# Fitting a helical minibinder to a MarR family regulator

The site on this MarR family transcriptional regulator from Spirochaetales posed a problem of mixed chemistry. Leucines, isoleucines and phenylalanines from several helices lay beside charged side chains and loops, so a binder had to cover a greasy surface while accommodating its polar neighbours. All structures and effects on binding described here were computational calls, based on how a predicted interface was judged, and none was measured.

Target sequence: MKNELHNELLHSLFMLKKFTHTFRPAVPPKEDEMSLVSFTLLYYIKEHKGDLSGEKIRNALSVTKPAVSQMLAVLEKKGFLTREINKENRRCIVLSLTEKGTRFIEKTEKETEKRLAGIISRFGKNETRSLITLINRFLAITEER

Starting minibinder, 63 residues: GPPTEEEVEEYFAIARNPDTADEGLDIFLERGDDLDDEDREKLFIFIFLSYLAKVLYYLIFYA

Here is the predicted structure of the unmutated complex.
Amino acid sequence: MKNELHNELLHSLFMLKKFTHTFRPAVPPKEDEMSLVSFTLLYYIKEHKGDLSGEKIRNALSVTKPAVSQMLAVLEKKGFLTREINKENRRCIVLSLTEKGTRFIEKTEKETEKRLAGIISRFGKNETRSLITLINRFLAITEER
Amino acid sequence: GPPTEEEVEEYFAIARNPDTADEGLDIFLERGDDLDDEDREKLFIFIFLSYLAKVLYYLIFYA
């Protein structure tokens, strides 16, 4: 019985991995292609209006310091955000979305709202709530001491 | 020998980042038996949730 659930969980993990490598439908051109973590970073900047330290970003996104630095450099080079030294606290960097970054997030929010509504309709509202609860319970295991 | 506390925290950071989920899984498969049960369990859960997050992101943003 437990061996069956163990194997089912491992199988699910490998099915999720397979999906991420094999199902890549055509979406915006490569120059506009955005990873999940990069998108989450832009969204986080939008919500916090540039009152951000590298530590806050790393904690909020659960990423390493080198990974955050790399993502910021790429996103800045692509024109999605700007970085400036905080004049009042030179150890802090002020992050702001550019007009391109702001328009990208706003367009994405509108498009995802439609897709989410469709997904919830097909999957079911109760099923969606249950999924969220189970994800949160699974995540909570990692926070136990 | 077993990994240091610093190495384990690096493994967790890699596994929690959906963009490095493949590297996290490789670490789990290659080094998982070197971890105590609690750390091994955490590493697995982080990897699982990272792939799940990628799938959901793909379905919501690109499907």
């Amino acid at each position: 019985m437990k061996n069956e659930l163990h194997n089912e969980l491992l199988h699910s993990l490998f099915m999720l991995k397979k999906f991420t490598h094999t199902f890549r439908p055509a979406v915006p051109p490569k120059e506009d292609e955005m990873s999940l973590v990069s998108f989450t970073l832009l969204y986080y900047i939008k919500e916090h209006k540039g009152d951000l330290s590298g530590e806050k970003i790393r904690n909020a996104l659960s990423v390493t310091k080198p990974a955050v630095s790399q993502m910021l450099a790429v996103l800045e080079k692509k024109g999605f955000l700007t970085r400036e030294i905080n004049k009042e606290n030179r150890r802090c960097i002020v992050l702001s979305l550019t007009e391109k970054g702001t328009r990208f997030i706003e367009k994405t929010e509108k498009e995802t709202e439609k897709r989410l509504a469709g997904i919830i309709s097909r999957f079911g509202k109760n099923e969606t709530r249950s999924l969220i609860t189970l994800i949160n319970r699974f995540l909570a295991i990692t926070e136990e001491r | 020998g077993p990994p240091t506390e610093e190495e384990v925290e690096e493994y967790f950071a890699i596994a929690r980042n959906p963009d490095t989920a493949d590297e996290g899984l490789d670490i789990f498969l290659e080094r998982g038996d070197d971890l105590d049960d609690e750390d091994r369990e955490k590493l697995f859960i982080f990897i699982f949730l990272s792939y799940l997050a990628k799938v959901l992101y793909y379905l919501i943003f690109y499907a």

The binder made most of its contacts through its third helix. Each round applied one or more swaps to the template, the best design up to that point. Swap positions always refer to the binder.

## The polar rim and the hydrophobic centre

When D to W at position 22 was introduced in round 1, predicted binding weakened. The aspartate, in the binder's second helix, had hydrogen-bonded to target H21, whereas tryptophan found no steady partner. Binder N17 also lost touch with target V63. A small polar group appeared to suit this spot better than a large ring.

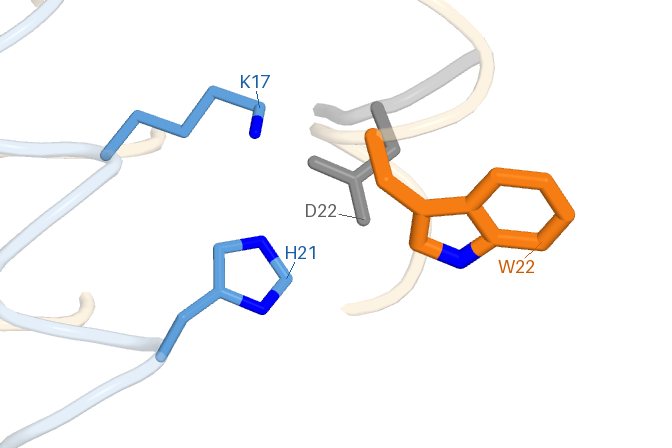
D to W at position 22 is shown near target K17 and H21, with the old side chain gray, the new one orange and target residues blue. Only one of the repeated predictions is pictured each time, with dashes for its possible hydrogen bonds; only those that persist from model to model count as bonds in the text.

In round 2, the binder bearing Y to R at position 51 was predicted to underperform the template by a wide margin. The tyrosine had rested against target L13, L16 and K17, and the variant could not be placed reliably. Arginine probably brought an unwelcome charge next to two leucines and a lysine.

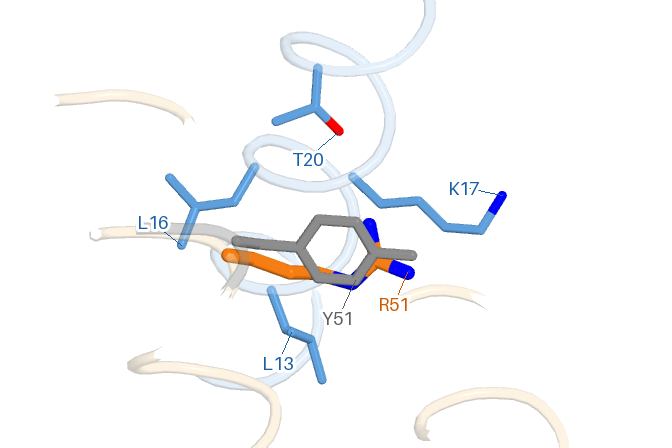
Y to R at position 51 is shown with target L13, L16, K17 and T20.

Round 3 tested D to E at position 22, and computed affinity diminished. Glutamate kept the hydrogen bond to target H21 and added packing and a salt bridge with target K17. These gains did not explain the result, although a longer, more flexible side chain may cost more to hold in place.

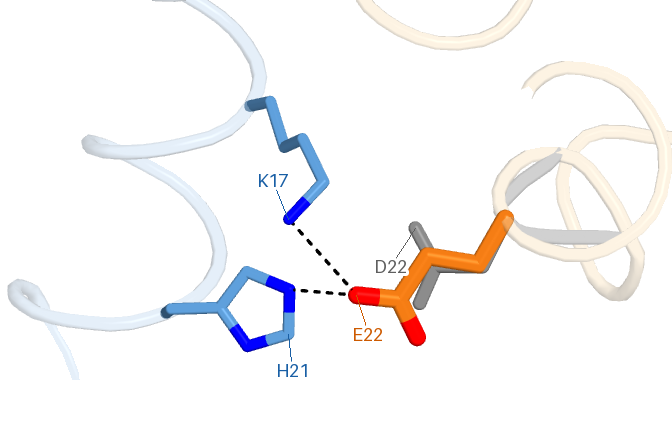
D to E at position 22 is shown with target K17 and H21.

When round 4 introduced L to G at position 49 and I to V at position 60, modelled binding weakened. The leucine had covered target F138 and L139, while glycine only grazed L139. Valine preserved the isoleucine's contacts with target T112, L116 and R115, but binder residues 16 to 18 lost some of theirs. Glycine, which removes hydrophobic surface and tends to destabilize helices, was the likelier cause, though neither swap was tested alone.

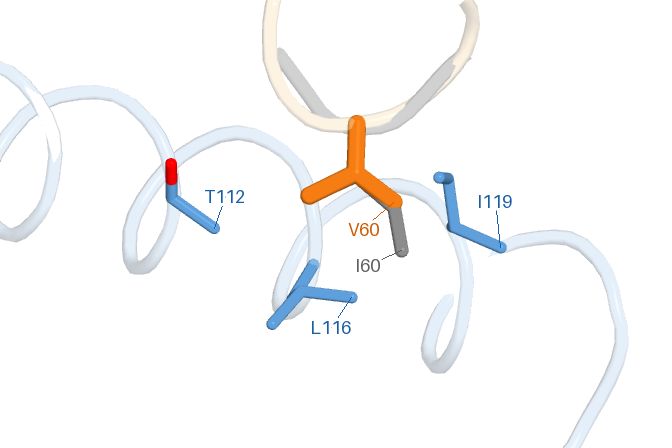
I to V at position 60 is shown with target T112, L116 and I119.

The round 5 binder carried I to W at position 47, K to L at 54, V to M at 55 and F to S at 61, and it fell far behind the template in the prediction. The original residues had touched target L13 (position 47), T20 (54), L16 and F19 (55), and F39, T108, T112 and R115 (61). No dependable binding arrangement emerged, and the loss could not be assigned to one swap.

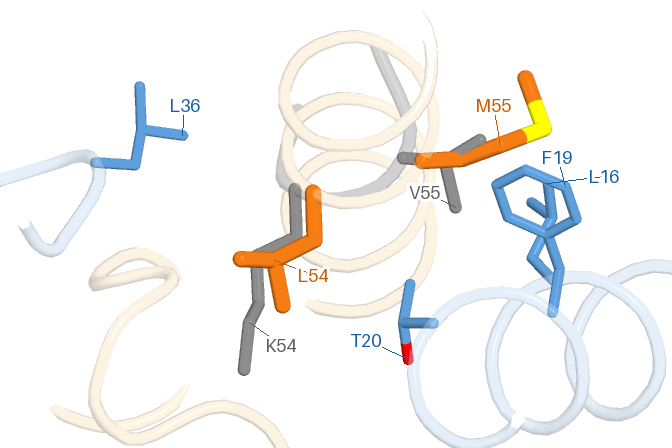
V to M at position 55 and K to L at position 54 are shown with target L16, F19, T20 and L36.

## The C-terminal end and flanks of the third helix

With F to V at position 61 in round 6, predicted affinity improved, and this design became the template. Valine gave up the ring's contact with target F39 but kept the packing on target T108 and T112 and the backbone hydrogen bond to target R115. Binder Y57 gained packing on target M34. A compact hydrophobic group may have let the end of the helix settle more comfortably beside the threonines.

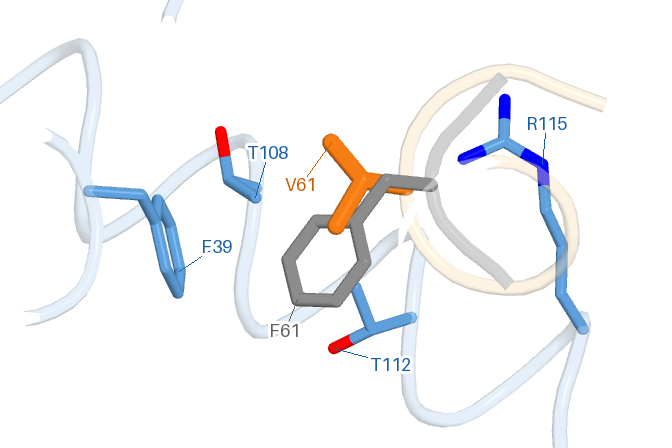
F to V at position 61 is shown with target F39, T108, T112 and R115.

When I to M at position 45 and V to I at position 55 were introduced in round 7, computed binding weakened sharply. Methionine retained target F138 and I141 but lost T142. Isoleucine added target T20 to the valine's contacts with L16 and F19. Nearby, however, binder L52 lost target L16, and binder Y58 and L59 lost target F19. The added bulk may have lifted this stretch of helix off the surface.

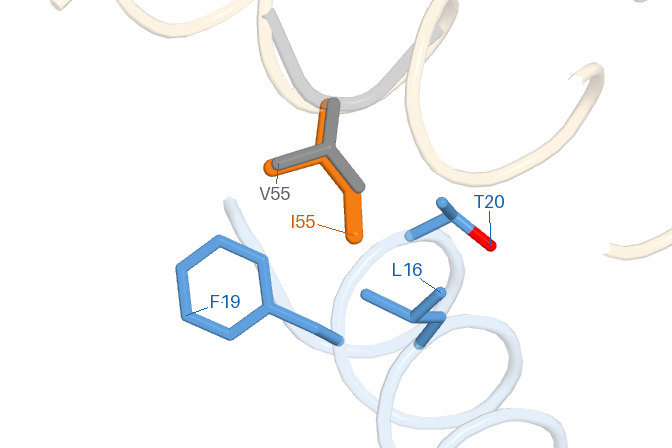
V to I at position 55 is shown with target L16, F19 and T20.

In round 8, the binder bearing Y to K at position 58 and I to A at position 60 outperformed the template in the prediction, and both swaps were carried forward. Lysine gave up the tyrosine's contact with target F19, still lay against T20 and F23, and formed a salt bridge with target E33. Its hydrocarbon stem and charged tip plausibly suited this boundary between greasy and acidic surface. Alanine kept only target L116 of the isoleucine's partners in this model. The two contributions were not separated.

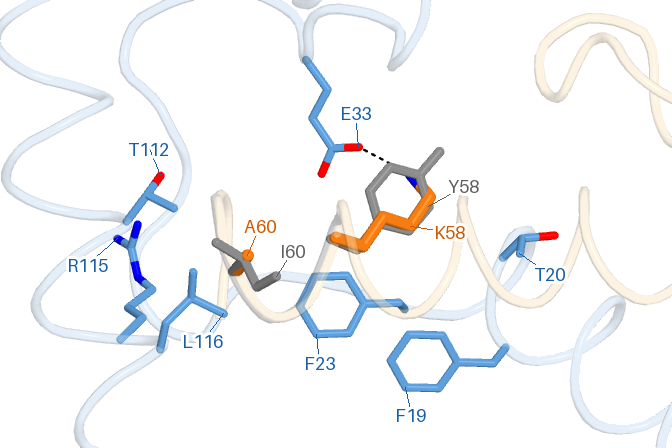
Y to K at position 58 and I to A at position 60 are shown with target F19, T20, F23, E33, T112, R115 and L116.

Round 9 tested I to M at position 45 alone, and modelled affinity diminished. Methionine reached the same target residues as isoleucine, F138, I141 and T142, although binder K42 lost its contact with T142. The stiffer, branched isoleucine may have fitted better. The drop was smaller than in round 7, hinting that the swap at 55 had also hurt there, though the templates differed.

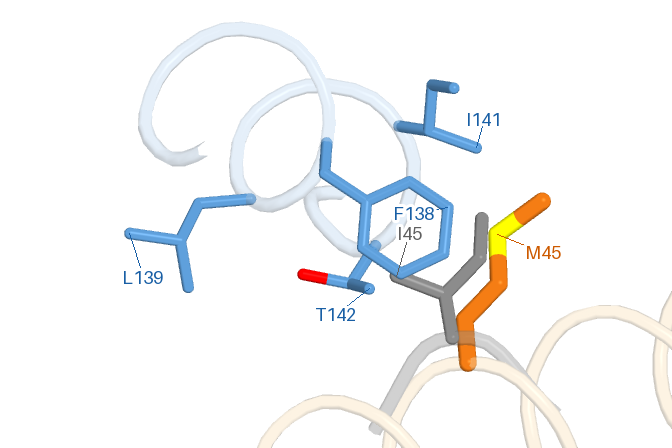
I to M at position 45 is shown with target F138, L139, I141 and T142.

## The middle of the third helix and the adjacent loop

When round 10 introduced A to Q at position 13, E to K at 38, F to Y at 48 and K to L at 54, predicted binding improved, and all four swaps entered the template. Tyrosine kept the phenylalanine's packing on target L9, S12, L13, L16 and F138 and added a hydrogen bond to S12. Leucine kept target T20 and also reached target L36. Lysine hydrogen-bonded to the backbone of target R145, a residue the glutamate had only leaned on. Glutamine, like alanine, merely brushed the target near S62. The new contacts were chemically sensible, but no single swap could be credited.

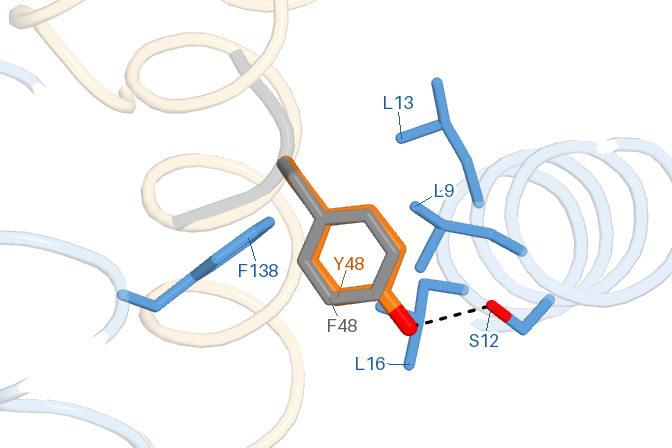
F to Y at position 48 is shown with target L9, S12, L13, L16 and F138.

The round 11 binder, bearing L to Y at position 54, was predicted to underperform the template severely. Leucine had fitted against target T20 and L36, while the tyrosine variant had no credible placement. Since flexible lysine had also been accommodated here, the rigid ring was probably too bulky for the space.

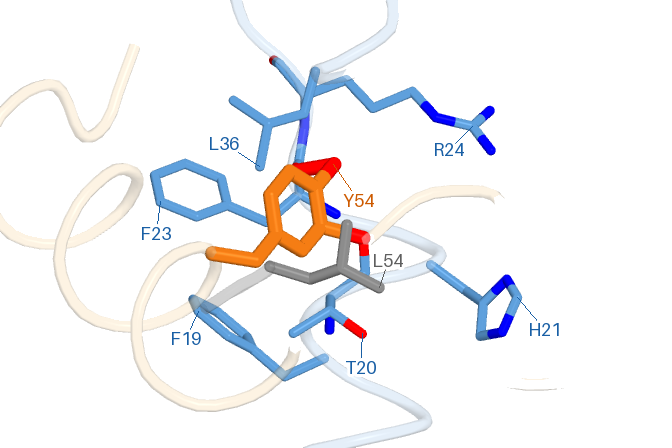
L to Y at position 54 is shown with target F19, T20, H21, F23, R24 and L36.

Round 12 combined D to T at position 19, Y to L at 48, V to W at 55 and L to K at 59, and computed affinity fell steeply. The aspartate, in a binder loop, had hydrogen-bonded to target S35 and the backbone of L36 and V37. The tyrosine had spanned the patch around target S12, and the valine and leucine had both met target F19. The variant's position was too uncertain to show whether lost bonds, crowding or buried charge mattered most.

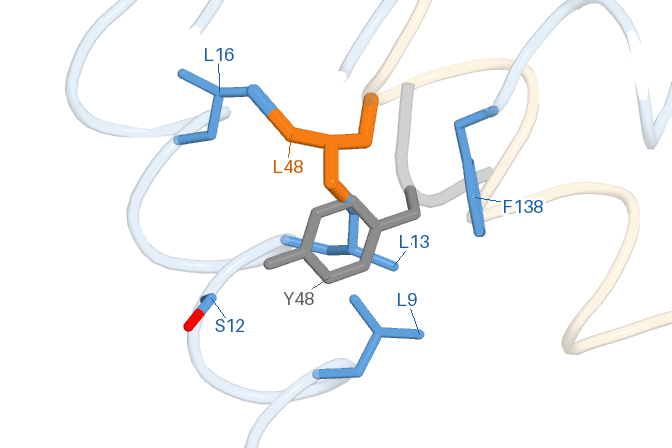
Y to L at position 48 is shown with target L9, S12, L13, L16 and F138.

When Y to M at position 48 and K to R at position 58 were introduced in round 13, modelled binding weakened greatly. Methionine kept target L9, L13 and F138 but lost L16 and S12, including the hydrogen bond. Arginine retained target F23 and the salt bridge to E33, and it hydrogen-bonded to the backbone of target T20. The contacts pointed more to the missing ring than to the arginine, without isolating either.

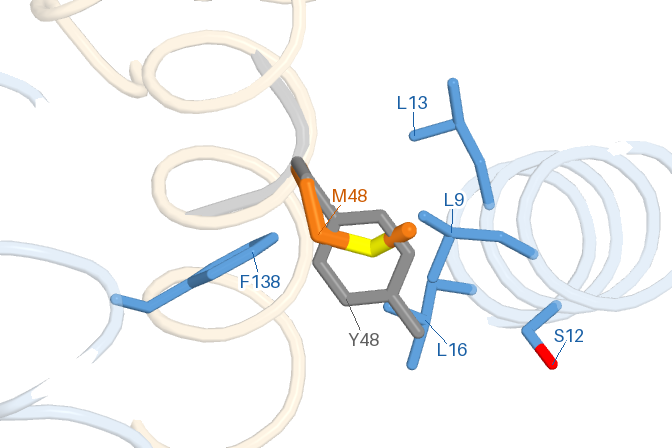
Y to M at position 48 is shown with target L9, S12, L13, L16 and F138.

In round 14, the binder bearing P to W at position 18, D to F at 19, L to W at 54 and K to F at 58 was predicted to do far worse than the template. It yielded no trustworthy complex. Four aromatic groups had replaced residues that met target L36, S35, T20 and E33, removing the side chains behind the loop's hydrogen bonds and the salt bridge. Crowding was also plausible, as in round 11.

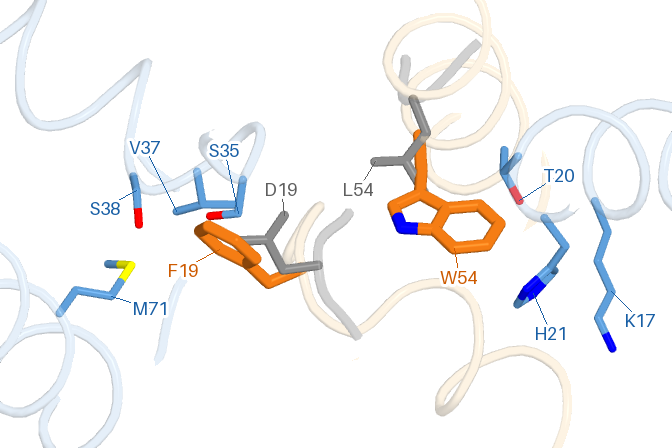
D to F at position 19 and L to W at position 54 are shown with target K17, T20, H21, S35, V37, S38 and M71, with the variant laid onto the earlier design's pose.

## Packing against the target's terminal helices

With F to L at position 44 in round 15, predicted affinity diminished. Phenylalanine had covered target L9 and L13, whereas leucine made only a glancing contact with L13. Hydrophobicity alone seemed insufficient here without the reach of the ring.

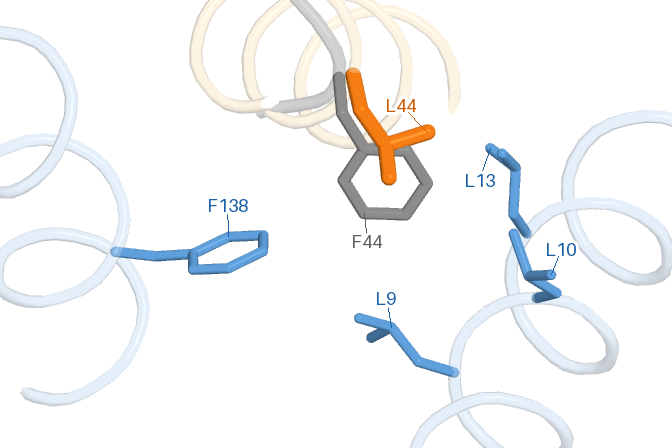
F to L at position 44 is shown with target L9, L10, L13 and F138.

When round 16 introduced I to V at position 45 and K to Y at position 58, computed binding weakened markedly. Valine kept target T142 but lost F138 and I141. Tyrosine lay against target T20 and R24, giving up F23 and the salt bridge to E33. Binder K42, A60 and V61 also lost contacts. Either swap could have contributed, since one reduced hydrophobic coverage and the other removed a charge pair.

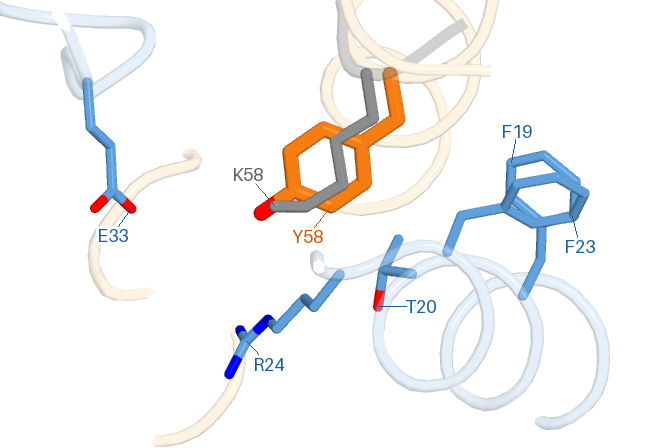
K to Y at position 58 is shown with target F19, T20, F23, R24 and E33.

The round 17 binder carried L to A at position 25, L to F at 49, A to E at 60 and V to S at 61, and it was predicted to trail the template badly. The two leucines had met target K17 (position 25) and F138 and L139 (49). In the template, A60 lay against target L116 and V61 against T108, and both backbones hydrogen-bonded to target R115. The variant could not be positioned with confidence. Polar groups at the helix end or crowding at 49 were possible causes.

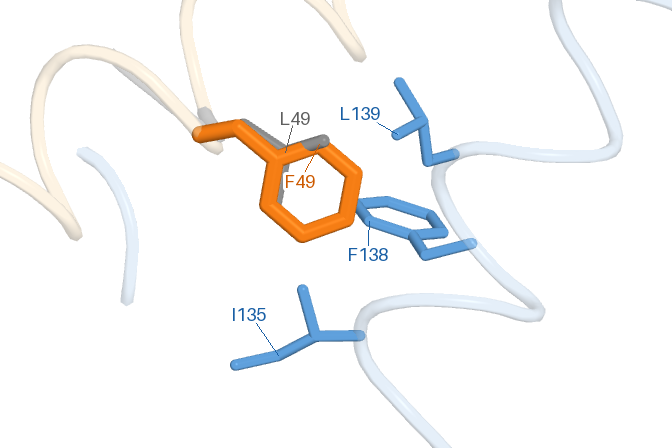
L to F at position 49 is shown with target I135, F138 and L139, with the variant laid onto the earlier design's pose.

## The resulting complex

The best design came from round 10 and differed from the start by Q13, K38, Y48, L54, K58, A60 and V61. Its interface was modelled confidently, and it was predicted to bind far better than the starting design.

Final sequence: GPPTEEEVEEYFQIARNPDTADEGLDIFLERGDDLDDKDREKLFIFIYLSYLALVLYKLAVYA

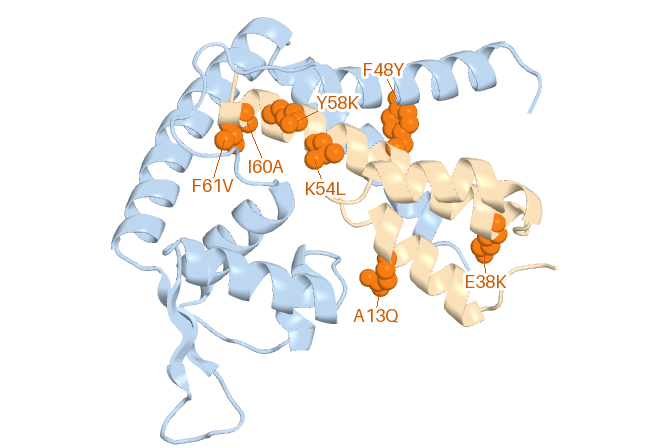
The whole final complex is shown with the target pale blue, the binder pale orange and the side chains that differ from the start as orange spheres.

## What this target wants from a binder

The predictions favored a helix with a closely fitted hydrophobic face. Aromatic residues at binder positions 44, 48 and 51 covered the patch around target L13, with Y48 also bonding to target S12. Binder I45 and L49 met the region around target F138, and L52, V55 and L59 covered target L16 and F19. Leucine suited position 54, while compact A60 and V61 accompanied backbone hydrogen bonds to target R115.

At the rim, the favored designs paired binder D19 with target S35 and the neighbouring backbone, D22 with target H21, and K58 with target E33. Support for positions 19, 48, 49, 55, 58 and 60 came only from combined swaps, and position 52 was never varied.

Single swaps argued against tryptophan or glutamate at 22, leucine at 44, methionine at 45, arginine at 51 and tyrosine at 54, and they favored valine over phenylalanine at 61. Every design that enlarged position 55 also fared much worse in the models, though always alongside other changes. Overall, the predictions favored matching each side chain's size and polarity to its local surface over simply adding bulk or contacts.